The target is a response regulator from Desulfobulbaceae.

Target sequence: MLKILVVDDDAANCLLLRAHLENYGKSEIADNGEEALEAVKHSLDIGEPYDLICLDIMMPMMDGNETLRNIRDMEEDAKNSGISQSPSKIIMTTALGDIKTVFESYDNLCDAYLQKPIKKAALLKALVELKLIHNANKPQTK

Starting binder: MSEITEKIKKESIERYNAEGHEGLGFTILIRVAAKYLKELPPSKITEEEREKIIQEIIELAREAVKAEQ

Folding the sequences together gives this model.
Amino acid sequence: MLKILVVDDDAANCLLLRAHLENYGKSEIADNGEEALEAVKHSLDIGEPYDLICLDIMMPMMDGNETLRNIRDMEEDAKNSGISQSPSKIIMTTALGDIKTVFESYDNLCDAYLQKPIKKAALLKALVELKLIHNANKPQTK
Amino acid sequence: MSEITEKIKKESIERYNAEGHEGLGFTILIRVAAKYLKELPPSKITEEEREKIIQEIIELAREAVKAEQ
């Protein structure tokens, strides 16, 4: 079962993602970048890092790109302190109208992008491609 | 569609196919587009040309999302 963080200032998006993910892990919710950073810091401090972070790009105050950079900085600090762990898989979520903003601040720090509204099939395909879930019982159809 | 957007589309499809998929993937499109746009500073294209390319990429992204539904 995955340890999951969903970061979005829109409660409807958080509930949608939690519902999509309910059979794969427990989704914790942060409704802004500061809460997300506190959650990640705590998870690293107790040695229970998130497996998956779904992170909205357009949030007020601290946007998703800034949040992403800070998360990766925290993970690097933990690694440099001798704590061996794999970095979280981070999926950025964006509306098509926000894509210009993605290009202006692109740092290649996340593992995937998904377009809002997030369809369950697209999310699960991304989880398989990121090797977070296995489909060992059935072959995938193309 | 501009010559640059055609190159972005072609490379995106080629990379997606190399990963075992058909068509145009959203994540790969974003990554390839970002690569090409970084190589186009204001000395190489105008802001108007850049905006046109971005709008063409948005339309490709819309098509990629529809194809996955």
């Amino acid at each position: 079962m995955l340890k999951i963080l969903v970061v979005d200032d829109d409660a409807a998006n958080c509930l949608l993602l939690r519902a999509h993910l309910e059979n794969y892990g427990k989704s914790e919710i942060a409704d802004n970048g500061e809460e997300a950073l506190e959650a990640v810091k705590h998870s690293l401090d107790i040695g229970e890092p998130y497996d998956l972070i779904c992170l909205d790009i357009m949030m007020p105050m601290m946007d998703g790109n800034e949040t992403l950079r800070n998360i990766r900085d925290m993970e690097e600090d933990a690694k440099n302190s001798g704590i061996s762990q794999s970095p979280s898989k981070i999926i950025m979520t964006t509306a098509l109208g926000d894509i210009k903003t993605v290009f202006e601040s692109y740092d290649n720090l996340c593992d995937a992008y998904l377009q809002k509204p997030i369809k369950k099939a697209a999310l699960l395909k991304a989880l398989v491609e990121l090797k977070l879930i296995h489909n060992a019982n059935k072959p995938q159809t193309k | 569609m501009s010559e640059i957007t055609e190159k972005i589309k072609k490379e995106s499809i080629e990379r997606y196919n190399a990963e075992g998929h058909e068509g145009l993937g959203f994540t790969i499109l974003i990554r390839v587009a970002a690569k090409y746009l970084k190589e186009l500073p204001p000395s190489k294209i105008t802001e108007e040309e850049r905006e046109k390319i971005i709008q063409e990429i948005i339309e490709l992204a819309r098509e990629a999302v529809k194809a996955e539904q």

All structures and changes in binding described here are predictions, not measurements.

Each round is compared with the baseline, the best design so far. What does A33E/A61K do, given that binder Ala33 rests on target Phe103 and Ala61 grazes target Leu96 and Ile99? The variant is predicted to bind worse and is dropped. It has no reliable pose, perhaps because long, charged side chains sit poorly against this hydrophobic patch.

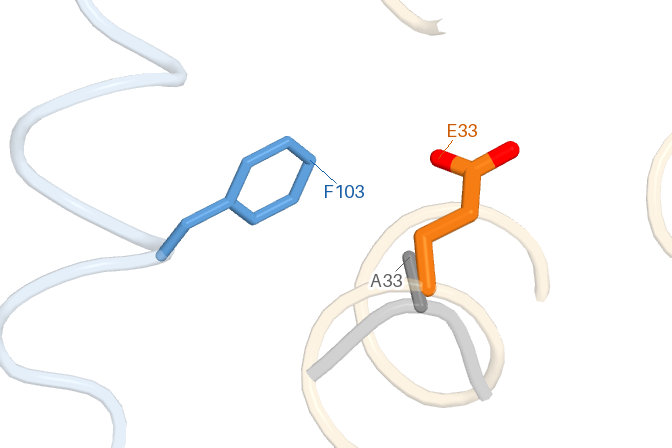
A33E beside target Phe103, with the old side chain gray, the new one orange and target residues blue. Dashes in these pictures mark polar contacts in a single prediction; the text goes by what most predictions agree on, which may be fewer bonds.

How does Y16F/I30V/A61L fare? Binder Tyr16 hydrogen-bonds to target Lys125, Ile30 meets target Ile99, Phe103 and Tyr113, and Ala61 skims Leu96 and Ile99. Predicted binding is about the same, so the baseline stays. Phe16 cannot make the hydrogen bond, Val30 keeps only Tyr113, and binder Phe26 loses Thr94 and Ile99. Leu61 settles against Leu96 and Ile99, possibly offsetting those losses.

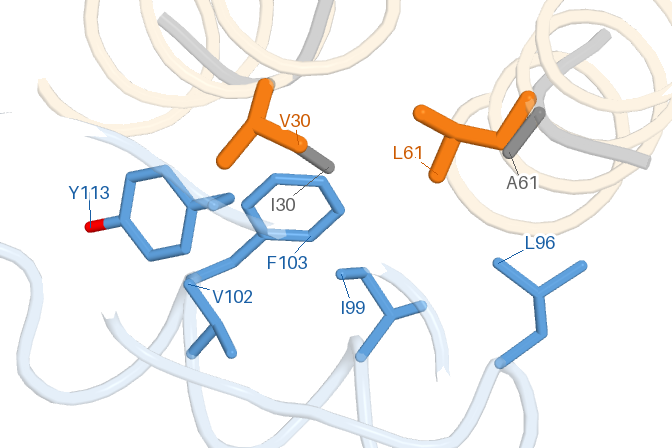
I30V and A61L with target Leu96, Ile99, Phe103 and Tyr113.

Binder Glu22 lies in a loop without lasting target contact. What happens with E22N? The design is predicted to bind better and becomes the baseline. Asn22 makes no lasting contact either, so contacts do not explain the gain, though removing a negative charge may help.

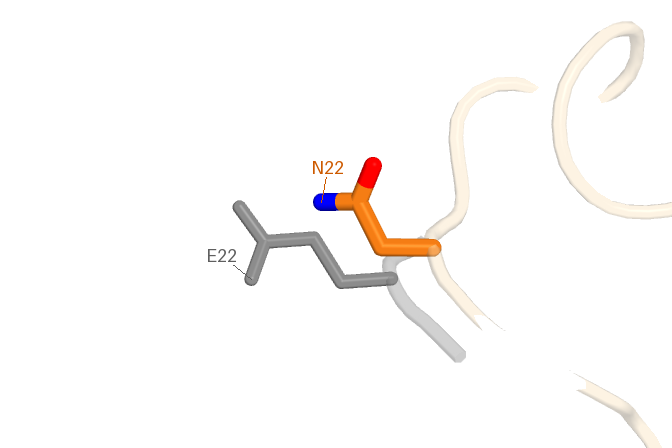
E22N, with no target residue near enough to draw.

What about G23P/A34G/E68D? Binder Gly23 and Glu68 have no stable target partners, while Ala34 lies against target Phe103 and Tyr106. Predicted binding improves, and all three changes are kept. Gly34 only brushes the two rings, Pro23 grazes target Glu129, and Asp68 grazes target Lys125. Binder Asn22 now meets Glu129, Leu24 meets Lys125, and Arg50 hydrogen-bonds to the Phe103 backbone, while Arg31 loses its bond to target Cys110. Proline may steady the loop, but no change is isolated.

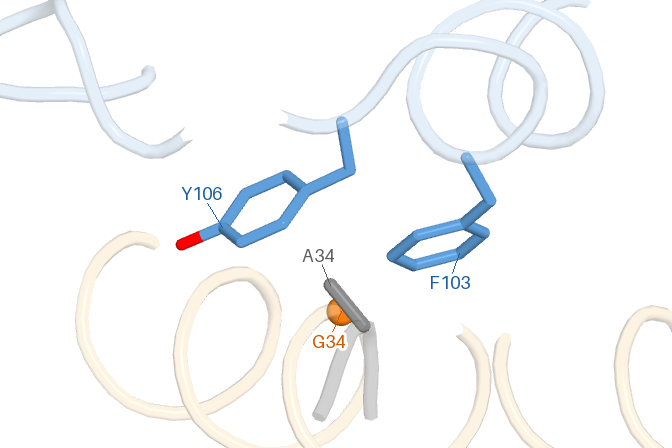
A34G with target Phe103 and Tyr106.

Binder Leu24 leans on target Lys125 and hydrogen-bonds through its backbone to Glu129. Binder Phe26 nestles among target Thr94, Leu96, Ile99, Tyr113, Leu114 and Gln115. Where does L24F/F26Y lead? It is predicted to bind far worse and is discarded. Phe24 shifts to Ala126 and Glu129, which binder His21 also meets. Tyr26 hydrogen-bonds to Thr94 but loses Leu96 and Ile99, suggesting that a hydroxyl displaces the ring from its hydrophobic seat, though Phe24 may contribute.

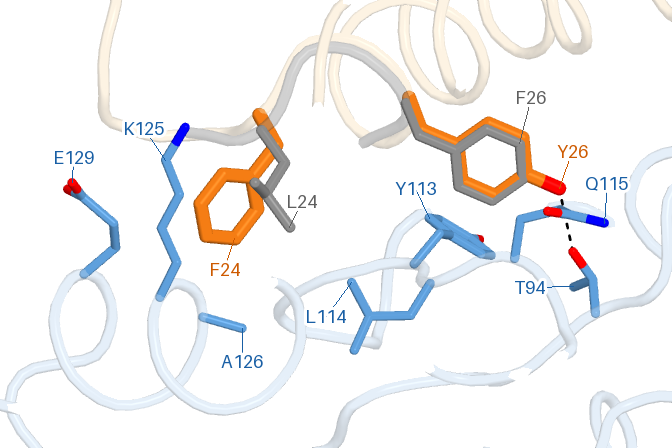
F26Y and L24F with target Thr94, Tyr113, Leu114, Gln115, Lys125, Ala126 and Glu129.

What follows from A33M/K35D, with binder Ala33 against target Phe103 and Lys35 just reaching target Tyr106? Predicted binding falls sharply, leaving the baseline in place. No dependable pose emerges. Methionine may crowd Phe103, or aspartate may be repelled by acidic target residues nearby.

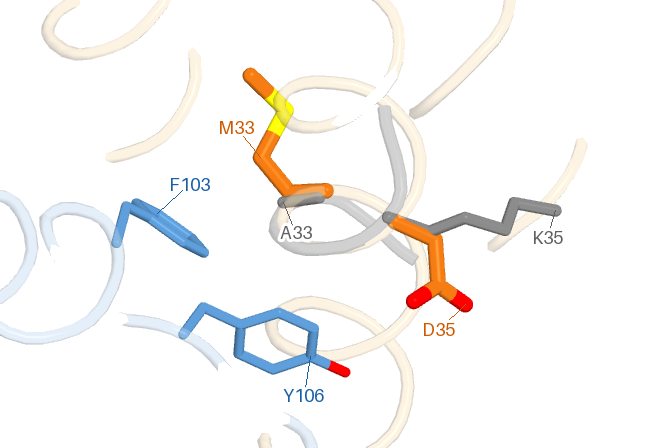
A33M and K35D with target Phe103 and Tyr106.

Binder Thr27 touches target Ala112 and hydrogen-bonds to the Tyr113 backbone, while binder Arg62 lies on target Leu96. What is the effect of T27F/R62I? The pair is predicted to bind much worse and is set aside. Its placement is uncertain, but phenylalanine has no hydroxyl to offer the target's strand and may be too bulky there.

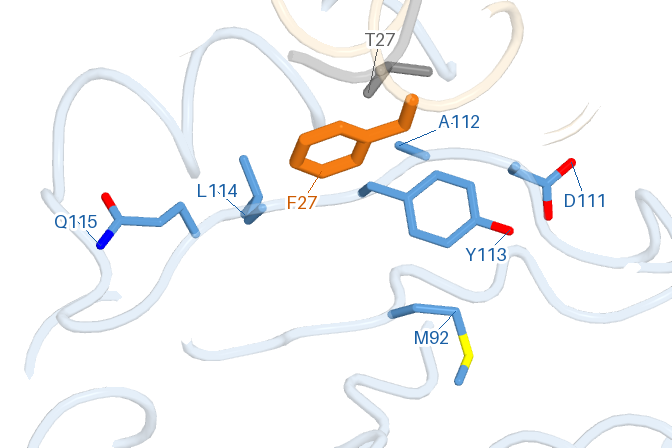
T27F overlaid on the baseline's pose, with target Asp111, Ala112, Tyr113 and Leu114.

How does K44E/R50Y compare, when binder Lys44 has no regular target contact and Arg50 hydrogen-bonds to the backbone of target Phe103? It is predicted to bind better, and both changes carry forward. Glu44 stays clear, while Tyr50 lies against target Lys100, plausibly covering its hydrocarbon stem. In the binder's loop, Asn22 moves from Glu129 to Lys125, Pro23 makes a backbone hydrogen bond to Lys125, and Leu24 gains Ala126. Binder Arg62 leaves Leu96. Either change could be responsible.

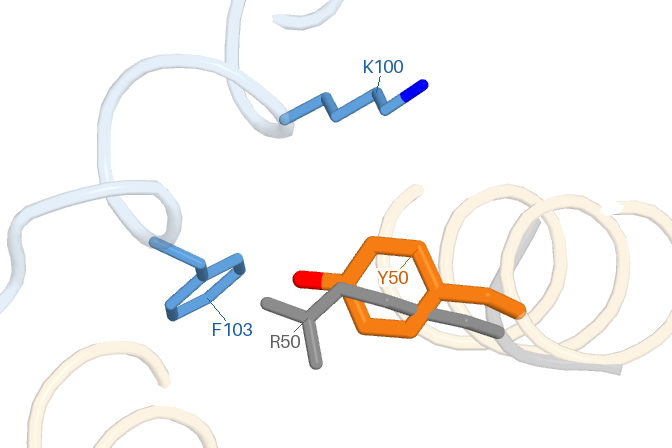
R50Y with target Lys100 and Phe103.

Binder Leu37 presses against target Phe103. What does L37A do? Alone, it is predicted to bind far worse, so leucine stays. The model finds no convincing pose. Alanine probably leaves Phe103 poorly covered, and may also loosen the binder's own packing.

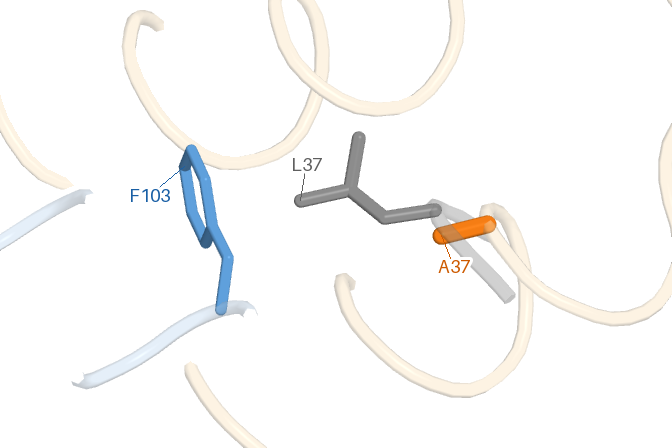
L37A beside target Phe103.

And T27N/I30K/A33G? Binder Thr27 holds target Ala112 and the Tyr113 backbone, Ile30 sits among Ile99, Phe103 and Tyr113, and Ala33 touches Phe103. Much weaker binding is predicted, and the changes are dropped. With no trustworthy pose, the cause is open: lysine brings charge into a hydrophobic cluster, glycine can weaken a helix, and asparagine may miss threonine's hydrogen bond.

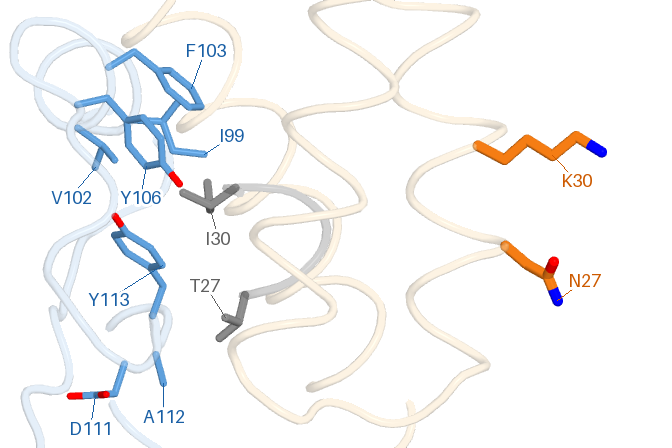
I30K and T27N overlaid on the baseline's pose, with target Ile99, Phe103, Ala112 and Tyr113.

Binder His21 now only skims target Glu129, Arg31 hydrogen-bonds to the backbones of target Cys110 and Asp111, and Leu37 covers Phe103. What comes of H21M/R31K/L37I? This set is predicted to bind better and becomes the baseline. Met21 still skims Glu129, Ile37 keeps Phe103 covered, and Lys31 hydrogen-bonds to target Asn108 and the Cys110 backbone. Lysine may fit this loop more comfortably, though the credit cannot be divided.

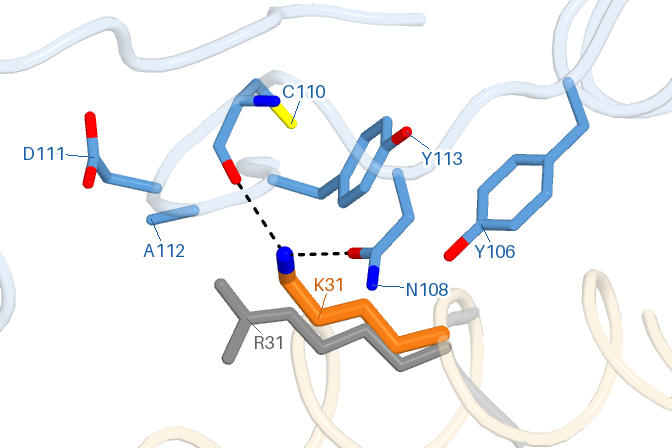
R31K with target Asn108, Cys110 and Asp111.

What happens with A33L/I37W/E51Q, where binder Ala33 and Ile37 both meet target Phe103 and Glu51 forms a salt bridge with target Lys100? Binding is predicted to be far worse, and nothing is kept. The variant cannot be placed reliably. Two larger side chains may overfill the space around Phe103, and neutral glutamine cannot sustain a salt bridge.

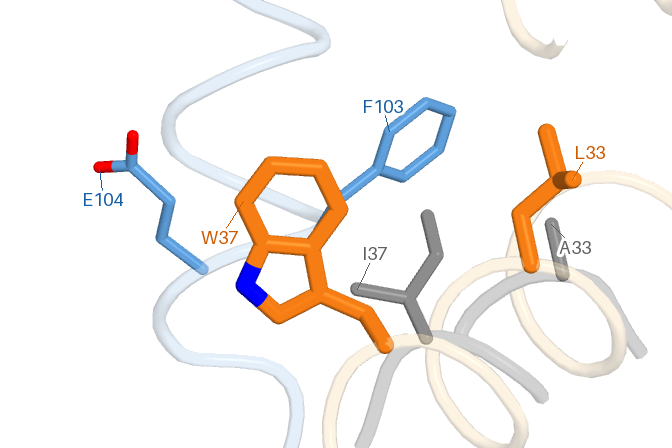
I37W and A33L with target Phe103 and Glu104.

Binder Gly34 lightly brushes target Phe103 and Tyr106. How does G34E fare? It is predicted to bind worse, so glycine remains. Glu34 does lie against Phe103 and hydrogen-bond to target Tyr113, but burying a carboxylate among aromatic rings probably costs more than those contacts repay.

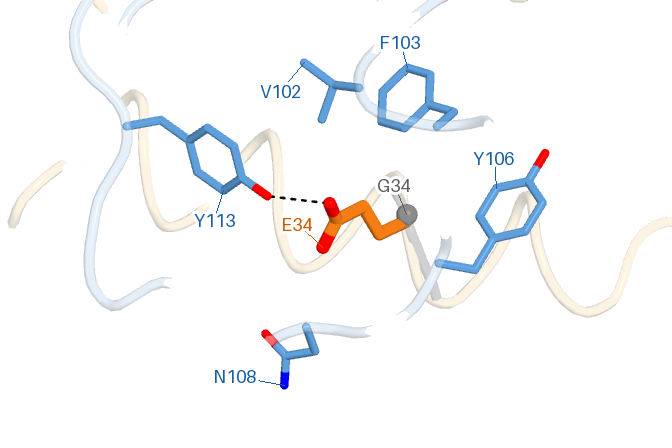
G34E with target Phe103, Tyr106 and Tyr113.

What of L24R/K31I/I57F? Binder Leu24 lies along target Lys125, Ala126 and Glu129, Lys31 bonds to Asn108 and Cys110, and Ile57 contacts Phe103. The predicted result is much worse binding, and the baseline holds. No clear pose forms. Isoleucine cannot replace lysine's hydrogen bonds, arginine may repel Lys125, and phenylalanine may crowd Phe103.

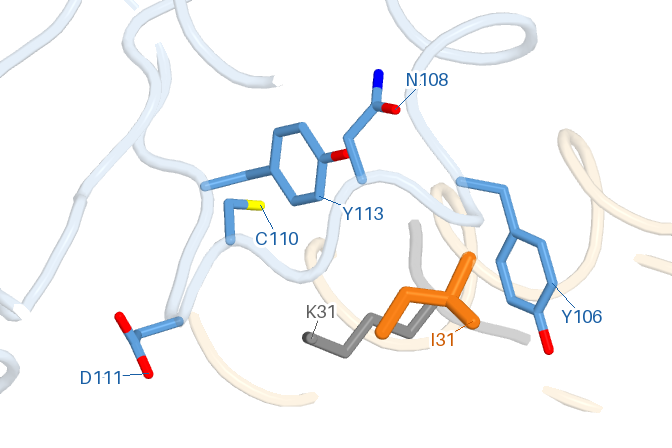
K31I with target Asn108, Cys110 and Asp111.

Binder Thr27 meets target Ala112 and the Tyr113 backbone, Tyr50 rests on Lys100, and the backbone of Ala67 hydrogen-bonds to target Lys125. What does T27I/Y50W/A67Y bring? It is predicted to bind far worse and is rejected. The pose is unresolved. Every replacement of Thr27 has removed its hydroxyl and fared badly, hinting that its hydrogen bond matters, although other changes always came along.

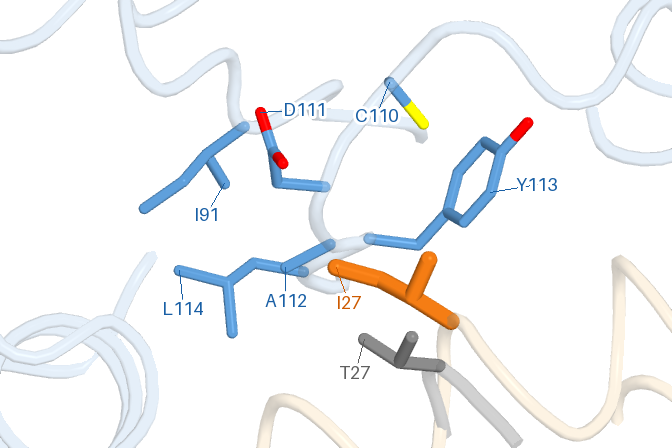
T27I overlaid on the baseline's pose, with target Asp111, Ala112, Tyr113 and Leu114.

How does K35F/I54G turn out, given that binder Lys35 grazes target Tyr106 and Ile54 lies against target Lys100 and Phe103? Predicted binding drops steeply, and neither change is kept. No credible pose is found. Glycine likely strips hydrophobic cover from Phe103 and destabilizes the binder's third helix, though Phe35 may also contribute.

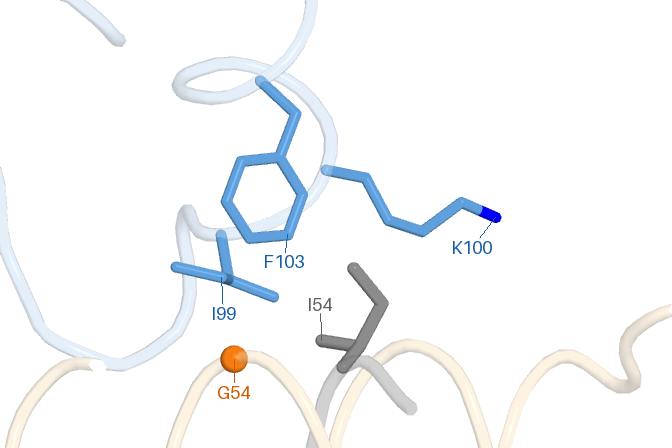
I54G with target Ile99, Lys100 and Phe103.

The best design overall carries H21M/E22N/G23P/R31K/A34G/L37I/K44E/R50Y/E68D. It is predicted to bind far better than the start, with a confidently modelled interface.

Final binder: MSEITEKIKKESIERYNAEGMNPLGFTILIKVAGKYIKELPPSEITEEEYEKIIQEIIELAREAVKADQ

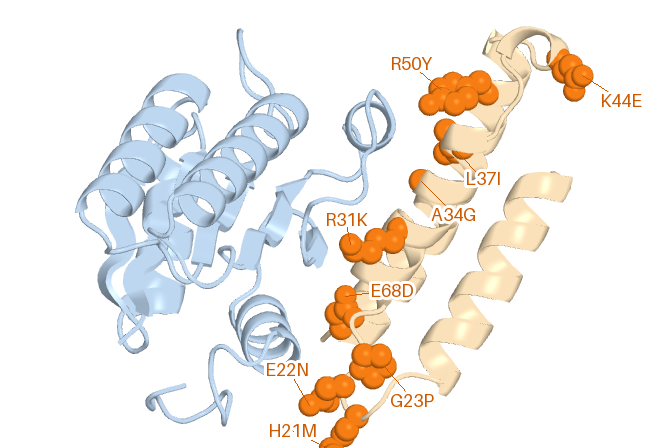
The final complex, with the target pale blue, the binder pale orange and side chains that differ from the start as orange spheres.

For this target, the predictions favor snug hydrophobic cover around its Phe103, supplied by isoleucines at binder positions 30, 37, 54 and 57, with small residues at 33 and 34. Binder Phe26 fills the neighboring site by target Leu96, Ile99 and Tyr113, and binder Ile58 adds to that packing.

At the polar rim, they favor threonine at binder position 27 for the target's Tyr113 backbone, and lysine at 31 for its Asn108 and Cys110. Binder Tyr50 and Glu51 engage target Lys100, binder Lys38 pairs with target Asp107, and the binder's Asn22–Leu24 loop and Asp68 meet target Lys125.

The predictions discourage cutting position 37 back to alanine or placing glutamate at 34. Less certainly, since these changes came in groups, they disfavor replacing Ala33 or Thr27, adding a hydroxyl at 26, putting charge at 30, removing the hydrogen-bond donor at 31, or losing the side chain at 54.